Tuning a nanobody against an AsnC/Lrp ligand binding domain

This site asks a binder to handle three kinds of chemistry together: an exposed strand with backbone hydrogen bonds to satisfy, a neighboring helix with small nonpolar side chains, and scattered charges around them. The target is an AsnC/Lrp ligand binding domain-containing transcription regulator from the bacterial candidate phyla.

Target sequence: MSAFILMKVKPSSADRVLNEAKNIEEIKEVHLVTGIYDIIAVVEVNDLKKLGETVAEKIHCIDGVSSTITCIVVR

Starting nanobody: QVQLAESGGGLVQAGGSLRLSCAASGRTDSLYVEGWFRQAPGKERDFVAGIRVSTGSTYYADSVKGRFTITRDNYKNTLYLQMDSLKPEDTAVYYCKGVEYDGGALEFNAVWGQGTLVTVSS

Every structure and outcome here is a computed prediction, with no lab measurement behind it. Numbering runs sequentially along each chain, without an antibody scheme. Each trial mutates the nanobody and is compared with the incumbent, the best design so far.

Trial 1 puts lysine in place of Tyr59, a CDR2 residue that rests against target Glu57 and Cys61. Here the mutation lowers predicted binding. Lys59 finds no stable partner, and the nanobody's Val33 and Phe37 lose contact with target Ala56 and Asp63, respectively. A flexible amine is probably a poor substitute for a broad ring, even beside a glutamate.

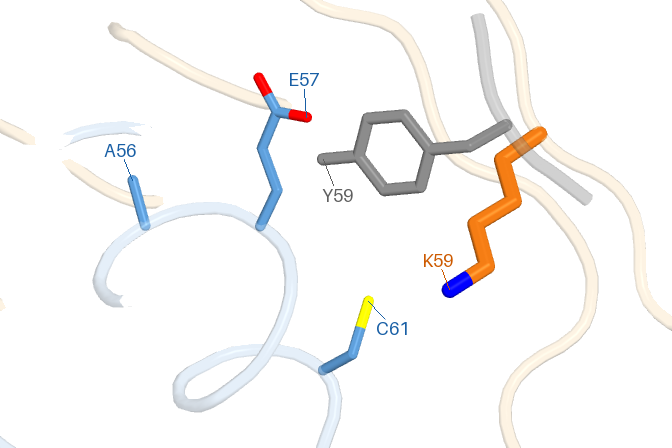
Lysine in place of Tyr59 near Ala56, Glu57 and Cys61, with the old side chain gray, the new one orange and target residues blue. Each close-up shows one of several predicted models, with close polar atoms joined by dashes; a bond that most other predictions lack is treated as absent in the text.

Trial 2 tries proline in place of both Tyr59 and Val99, a CDR3 residue touching target His60. Against the incumbent, the pair likely loses heavily on binding. No reliable complex emerges. Proline removes a backbone NH and restricts the chain, so either mutation could distort the binding surface.

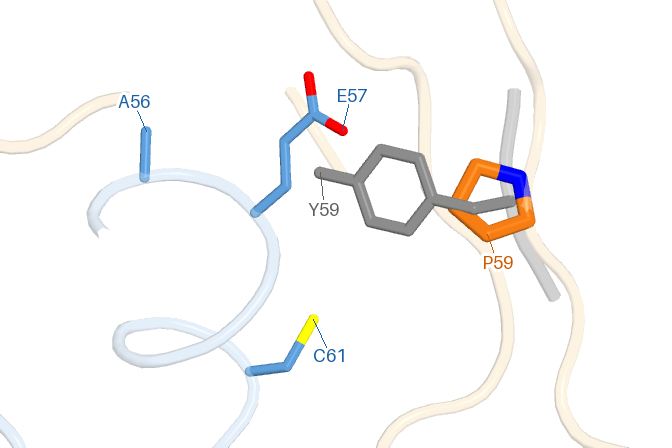
Proline in place of Tyr59, laid onto the earlier design's pose, near target Ala56, Glu57 and Cys61.

Trial 3 has aspartate in place of Tyr59 and threonine in place of Leu106. This CDR3 leucine pairs its backbone with target Thr70 and packs against Thr70 and Ile72. Predicted binding goes sharply down, and the docking is uncertain. Aspartate might repel target Glu57, while threonine offers less nonpolar surface.

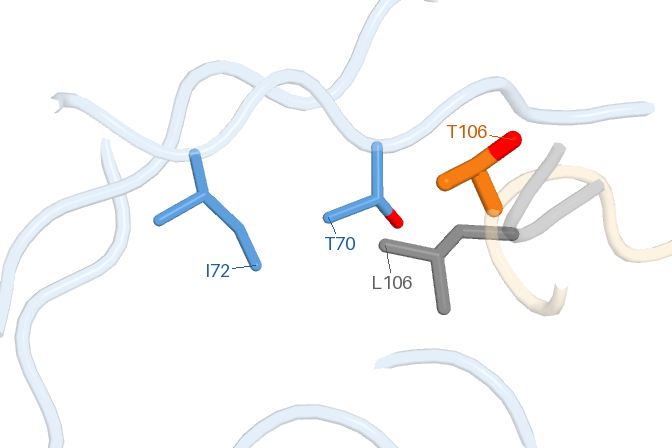
Threonine in place of Leu106, with target Thr70 and Ile72.

Trial 4 puts leucine in place of Phe108, which lies against Val55, Ala56 and His60 on the target helix while its backbone bonds to Thr68 on the strand. With leucine, the design likely ranks alongside the incumbent as a binder and is not adopted. All those contacts survive, suggesting that an aromatic ring is not essential here.

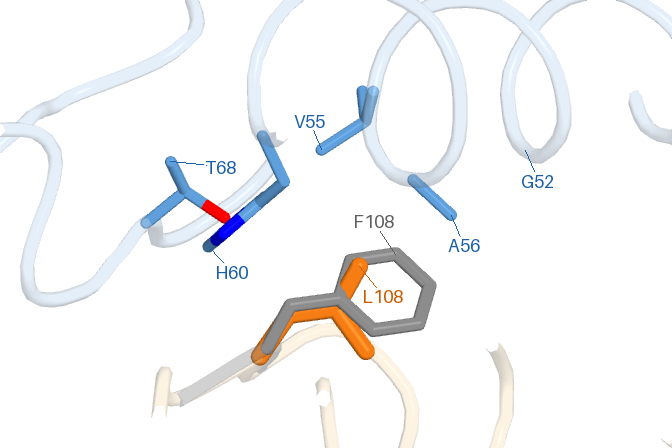
Leucine in place of Phe108, among target Val55, Ala56, His60 and Thr68.

Trial 5 changes two helix contacts, with leucine in place of Tyr59 and glutamine in place of Phe108. The variant is predicted to bind far less strongly than the incumbent. Its placement is unresolved, though an amide plausibly suits the Val55 and Ala56 patch of the target poorly.

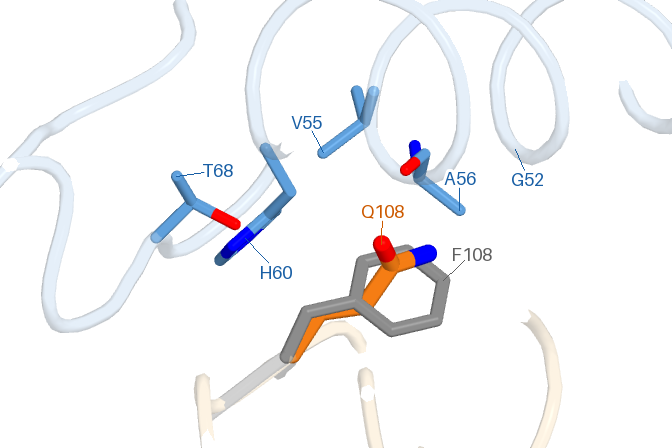
Glutamine in place of Phe108, near target Val55, Ala56 and His60.

Trial 6 uses phenylalanine in place of both Leu106 and Arg52, a CDR2 residue that forms salt bridges with target Glu53 and Glu57. Here the pair greatly lowers predicted binding. There is no trustworthy structure to inspect, but phenylalanine cannot form those bridges.

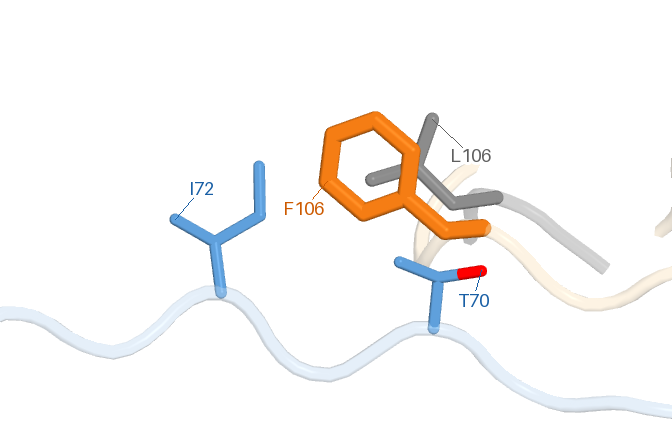
Phenylalanine in place of Leu106, beside target Thr70 and Ile72.

Trial 7 revisits that salt-bridging arginine and strand-packing leucine, with aspartate in place of Arg52 and asparagine in place of Leu106. Against the incumbent, this likely loses badly on binding. No dependable pose forms. Charge repulsion from the target glutamates and lost nonpolar packing could both contribute.

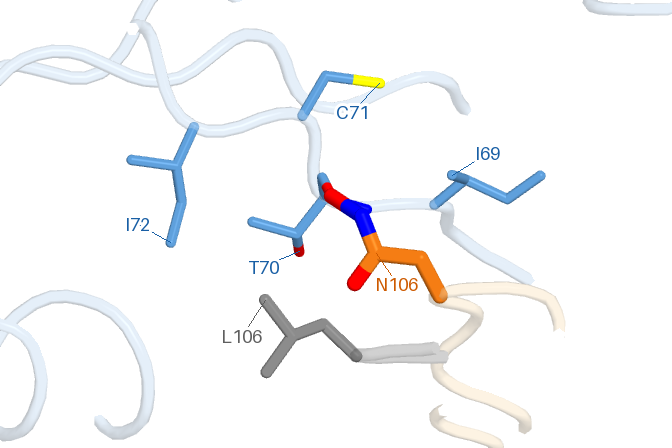
Asparagine in place of Leu106, along target Ile69 to Ile72.

Trial 8 has glycine in place of Leu106 and glutamine in place of Glu107, which touches target Ile69. Predicted binding goes down. Gln107 still touches Ile69, and Gly106 keeps the backbone bond but loses the packing on target Thr70 and Ile72. That loss, along with glycine's flexibility, is the likelier cause.

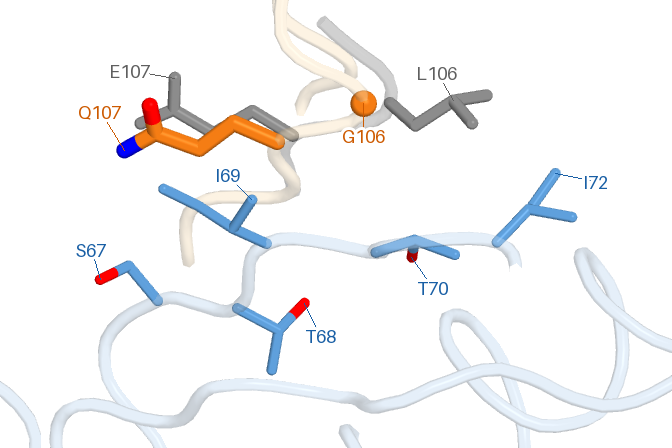
Glycine in place of Leu106 and glutamine in place of Glu107, along target Ser67 to Thr70 and Ile72.

Trial 9 puts threonine in place of the helix-facing Tyr59 and histidine in place of Asn109, which only grazes target Ser66 and Ser67. With these, the design likely ranks far below the incumbent as a binder. The complex is too uncertain to interpret, although losing the tyrosine ring is again a suspect.

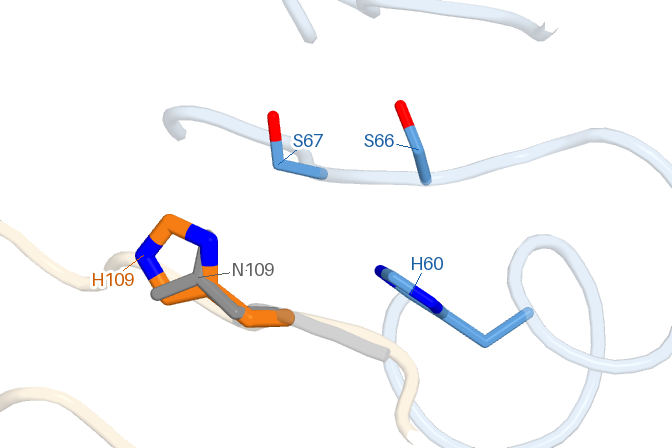
Histidine in place of Asn109, near target His60, Ser66 and Ser67.

Trial 10 combines tyrosine in place of Val33, a CDR1 contact for target Ala56, with lysine in place of the salt-bridging Arg52. The variant is expected to bind much less strongly, and it has no convincing pose. Keeping the positive charge is not enough in this pairing; tyrosine may crowd the helix, or lysine may bridge less well.

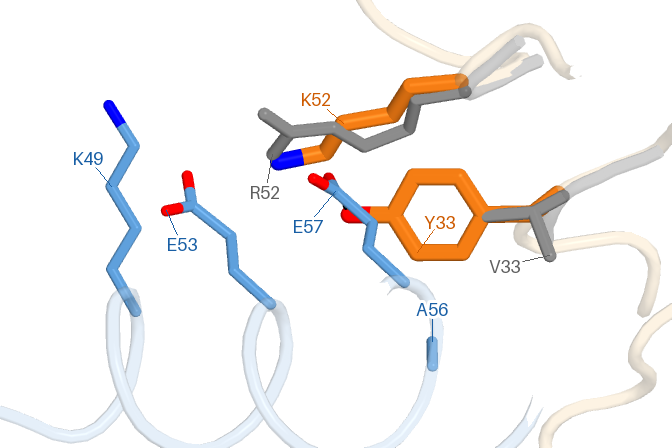
Tyrosine in place of Val33 and lysine in place of Arg52, near target Glu53, Ala56 and Glu57.

Trial 11 has glutamine in place of Val99, beside target His60, and methionine in place of Ala110, which touches and backbone-bonds to target Ser66. Here the mutations lower predicted binding steeply. The nanobody has no reliable placement, so added polarity at 99 and added bulk at 110 remain guesses.

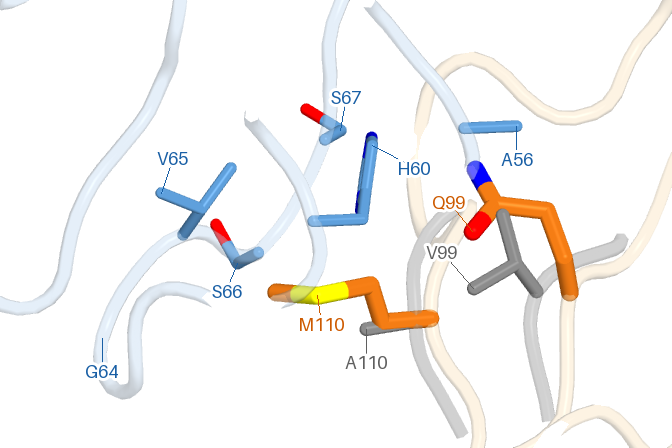
Glutamine in place of Val99 and methionine in place of Ala110, laid onto the earlier design's pose, near target His60 and Ser66.

Trial 12 puts tyrosine in place of Phe108, the ring against target Val55, Ala56 and His60. Against the incumbent, it likely wins on binding, and Tyr108 is carried forward. The packing and the backbone bond to target Thr68 persist. No new hydrogen bond appears, so the contacts do not explain the gain.

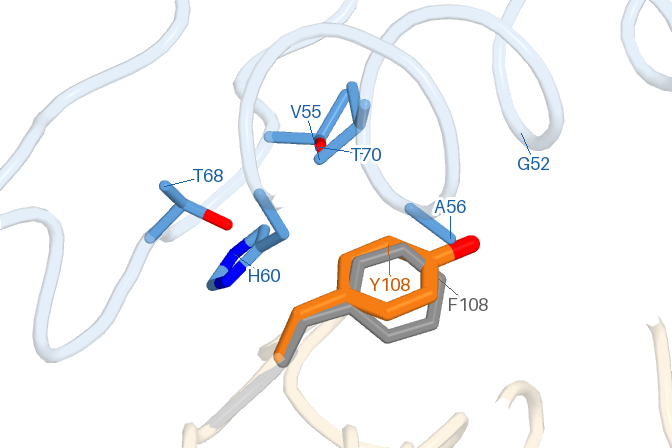
Tyrosine in place of Phe108, among target Val55, Ala56, His60, Thr68 and Thr70.

Trial 13 pairs threonine in place of Val33, on target Ala56, with glutamine in place of Glu107, on target Ile69. Predicted binding goes up, and both are kept. Thr33 only brushes target Ala56 and Glu57, while Gln107 retains its contact. A neutral amide may sit more easily beside isoleucine, but neither mutation is tested alone.

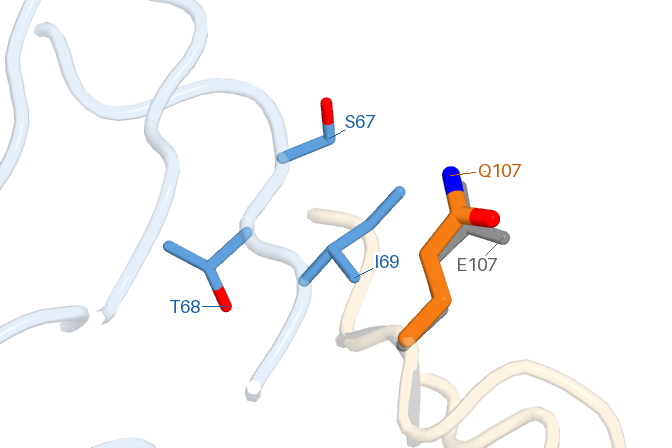
Glutamine in place of Glu107, beside target Ser67, Thr68 and Ile69.

Trial 14 tries aspartate in place of Tyr108, which spans target Val55, Ala56 and His60. With aspartate, the design likely ranks far below the incumbent as a binder. Asp108 keeps His60 and adds a hydrogen bond to target Thr68, but leaves Val55 and Ala56. The nanobody's Thr33 and Arg52 now pack against Ala56. Apparently none of this offsets putting a charge at a nonpolar patch.

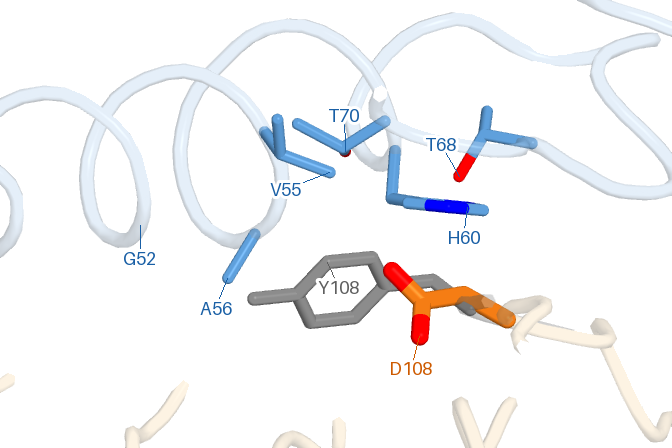
Aspartate in place of Tyr108, near target Val55, Ala56, His60 and Thr68.

Trial 15 has leucine in place of Val99, on target His60, and threonine in place of Asn109, loosely beside target Ser66 and Ser67. The variant is predicted to bind more strongly and becomes the incumbent. Leu99 reaches Ala56 as well as His60, and Thr109 settles against Ser67, although the nanobody's Ala110 stops packing on Ser66. Leucine's longer reach and threonine's preference for strands could each help.

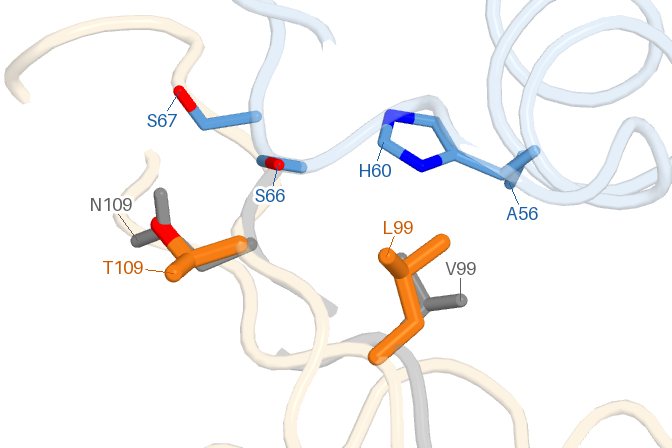
Leucine in place of Val99 and threonine in place of Asn109, with target Ala56, His60, Ser66 and Ser67.

Trial 16 puts glycine in place of Ala105, which skims target Ile69, and isoleucine in place of the helix-packing Tyr108. Here the pair lowers predicted binding greatly. Ile108 keeps the same partners, but Gly105 has none, and the nanobody's Tyr59 slips off target Cys61. A looser loop or isoleucine's branching near the backbone may be responsible.

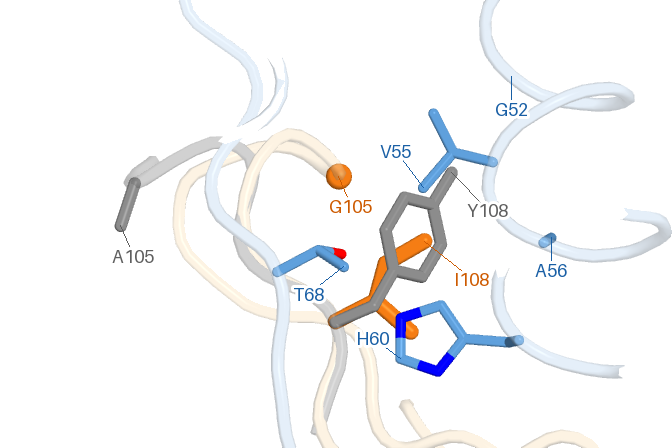
Glycine in place of Ala105 and isoleucine in place of Tyr108, with target Val55, Ala56, His60 and Thr68.

Trial 17 uses phenylalanine in place of Leu99 and arginine in place of Tyr108, both of which touch target Ala56 and His60. Against the incumbent, this likely loses by a wide margin on binding. Phe99 trades Ala56 for target Val65, Arg108 leaves Val55 and Ala56, and Thr109 comes off target Ser67. The nanobody's Tyr32 and Thr33 gain helix contacts, which seemingly cannot replace the CDR3 packing.

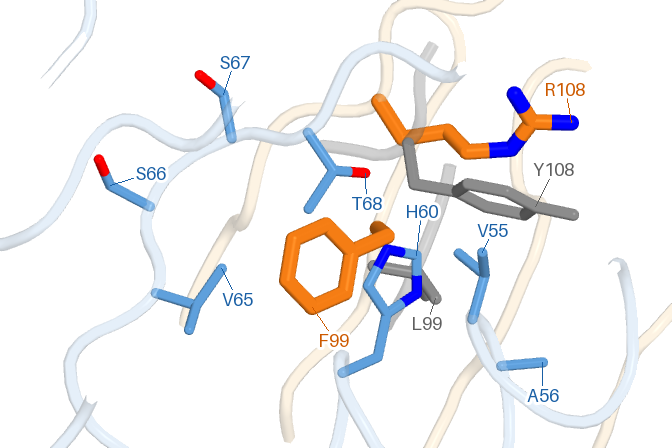
Phenylalanine in place of Leu99 and arginine in place of Tyr108, near target Val55, Ala56, His60 and Val65.

Trial 18 repeats aspartate in place of the helix-packing Tyr108, now with Leu99 and Thr109 present. Predicted binding falls a long way. Asp108 keeps target His60 and the Thr68 backbone bond, and Ala110 regains packing on target Ser66. Target Val55 and Ala56 again lose their partner at 108, the probable cause.

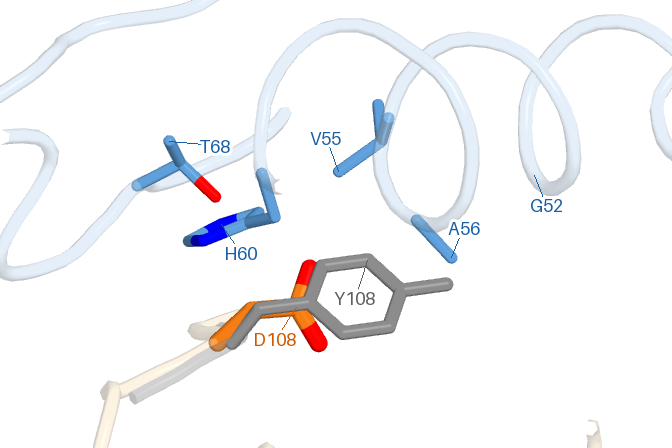
Aspartate in place of Tyr108, with target Val55, Ala56, His60 and Thr68.

Trial 19 has serine in place of Tyr59, on target Glu57 and Cys61, and glycine in place of Ala105, at the edge of target Ile69. With these, the design likely ranks far below the incumbent as a binder. Neither new residue holds a contact, though Arg52 regains its bridge to target Glu53 and Ala110 packs on target Ser66. Both the missing ring and a more flexible loop could matter.

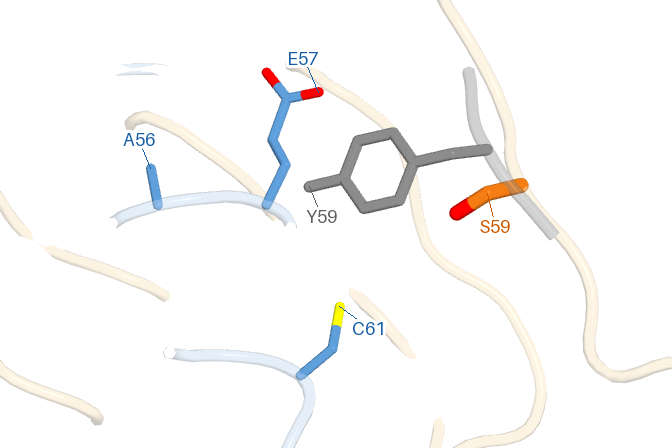
Serine in place of Tyr59, near target Ala56, Glu57 and Cys61.

The best design overall comes from trial 15 and carries Thr33, Leu99, Gln107, Tyr108 and Thr109. It is predicted to bind far better than the starting nanobody, with a confidently modelled interface.

Final nanobody: QVQLAESGGGLVQAGGSLRLSCAASGRTDSLYTEGWFRQAPGKERDFVAGIRVSTGSTYYADSVKGRFTITRDNYKNTLYLQMDSLKPEDTAVYYCKGLEYDGGALQYTAVWGQGTLVTVSS

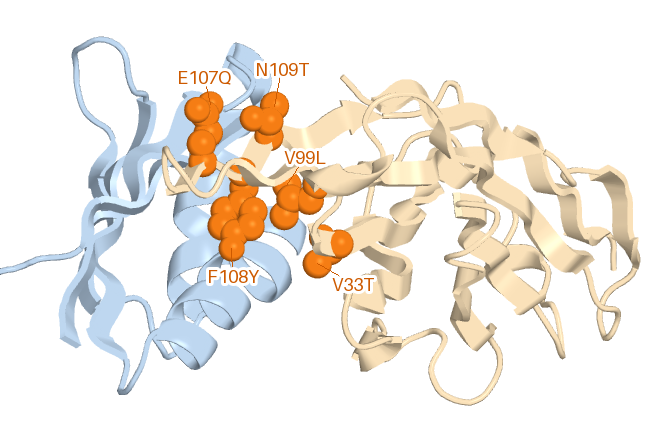
The final complex, with the target pale blue, the nanobody pale orange and side chains that differ from the start as orange spheres.

The predictions favor a CDR3 that pairs with the target strand, bonding through the backbone at 106, 108 and 110 to target Thr70, Thr68 and Ser66. Position 108 should also cover target Val55, Ala56 and His60: tyrosine does best, and leucine matches phenylalanine. Leucine suits 99 and 106, while the neutral polar Thr33, Gln107 and Thr109 are supported only as parts of pairs.

In CDR2, the predictions favor keeping Tyr59 against target Glu57 and Cys61, and Arg52 by Glu57, although the arginine is never changed alone. The untested framework contacts also persist: Phe37 and Phe47 on target Cys61, Lys97 bonded to the His60 backbone, Glu44 and Asp46 paired with target Arg16, and Arg45 with Asp63.

The clearest things to avoid are aspartate at 108 and losing the ring at 59. Prolines at 59 and 99, glycines at 105 and 106, and arginine at 108 appear only in disfavored pairs, so they warrant caution. On this surface, an extra hydrogen bond or salt bridge does not seem to repay lost packing against the helix.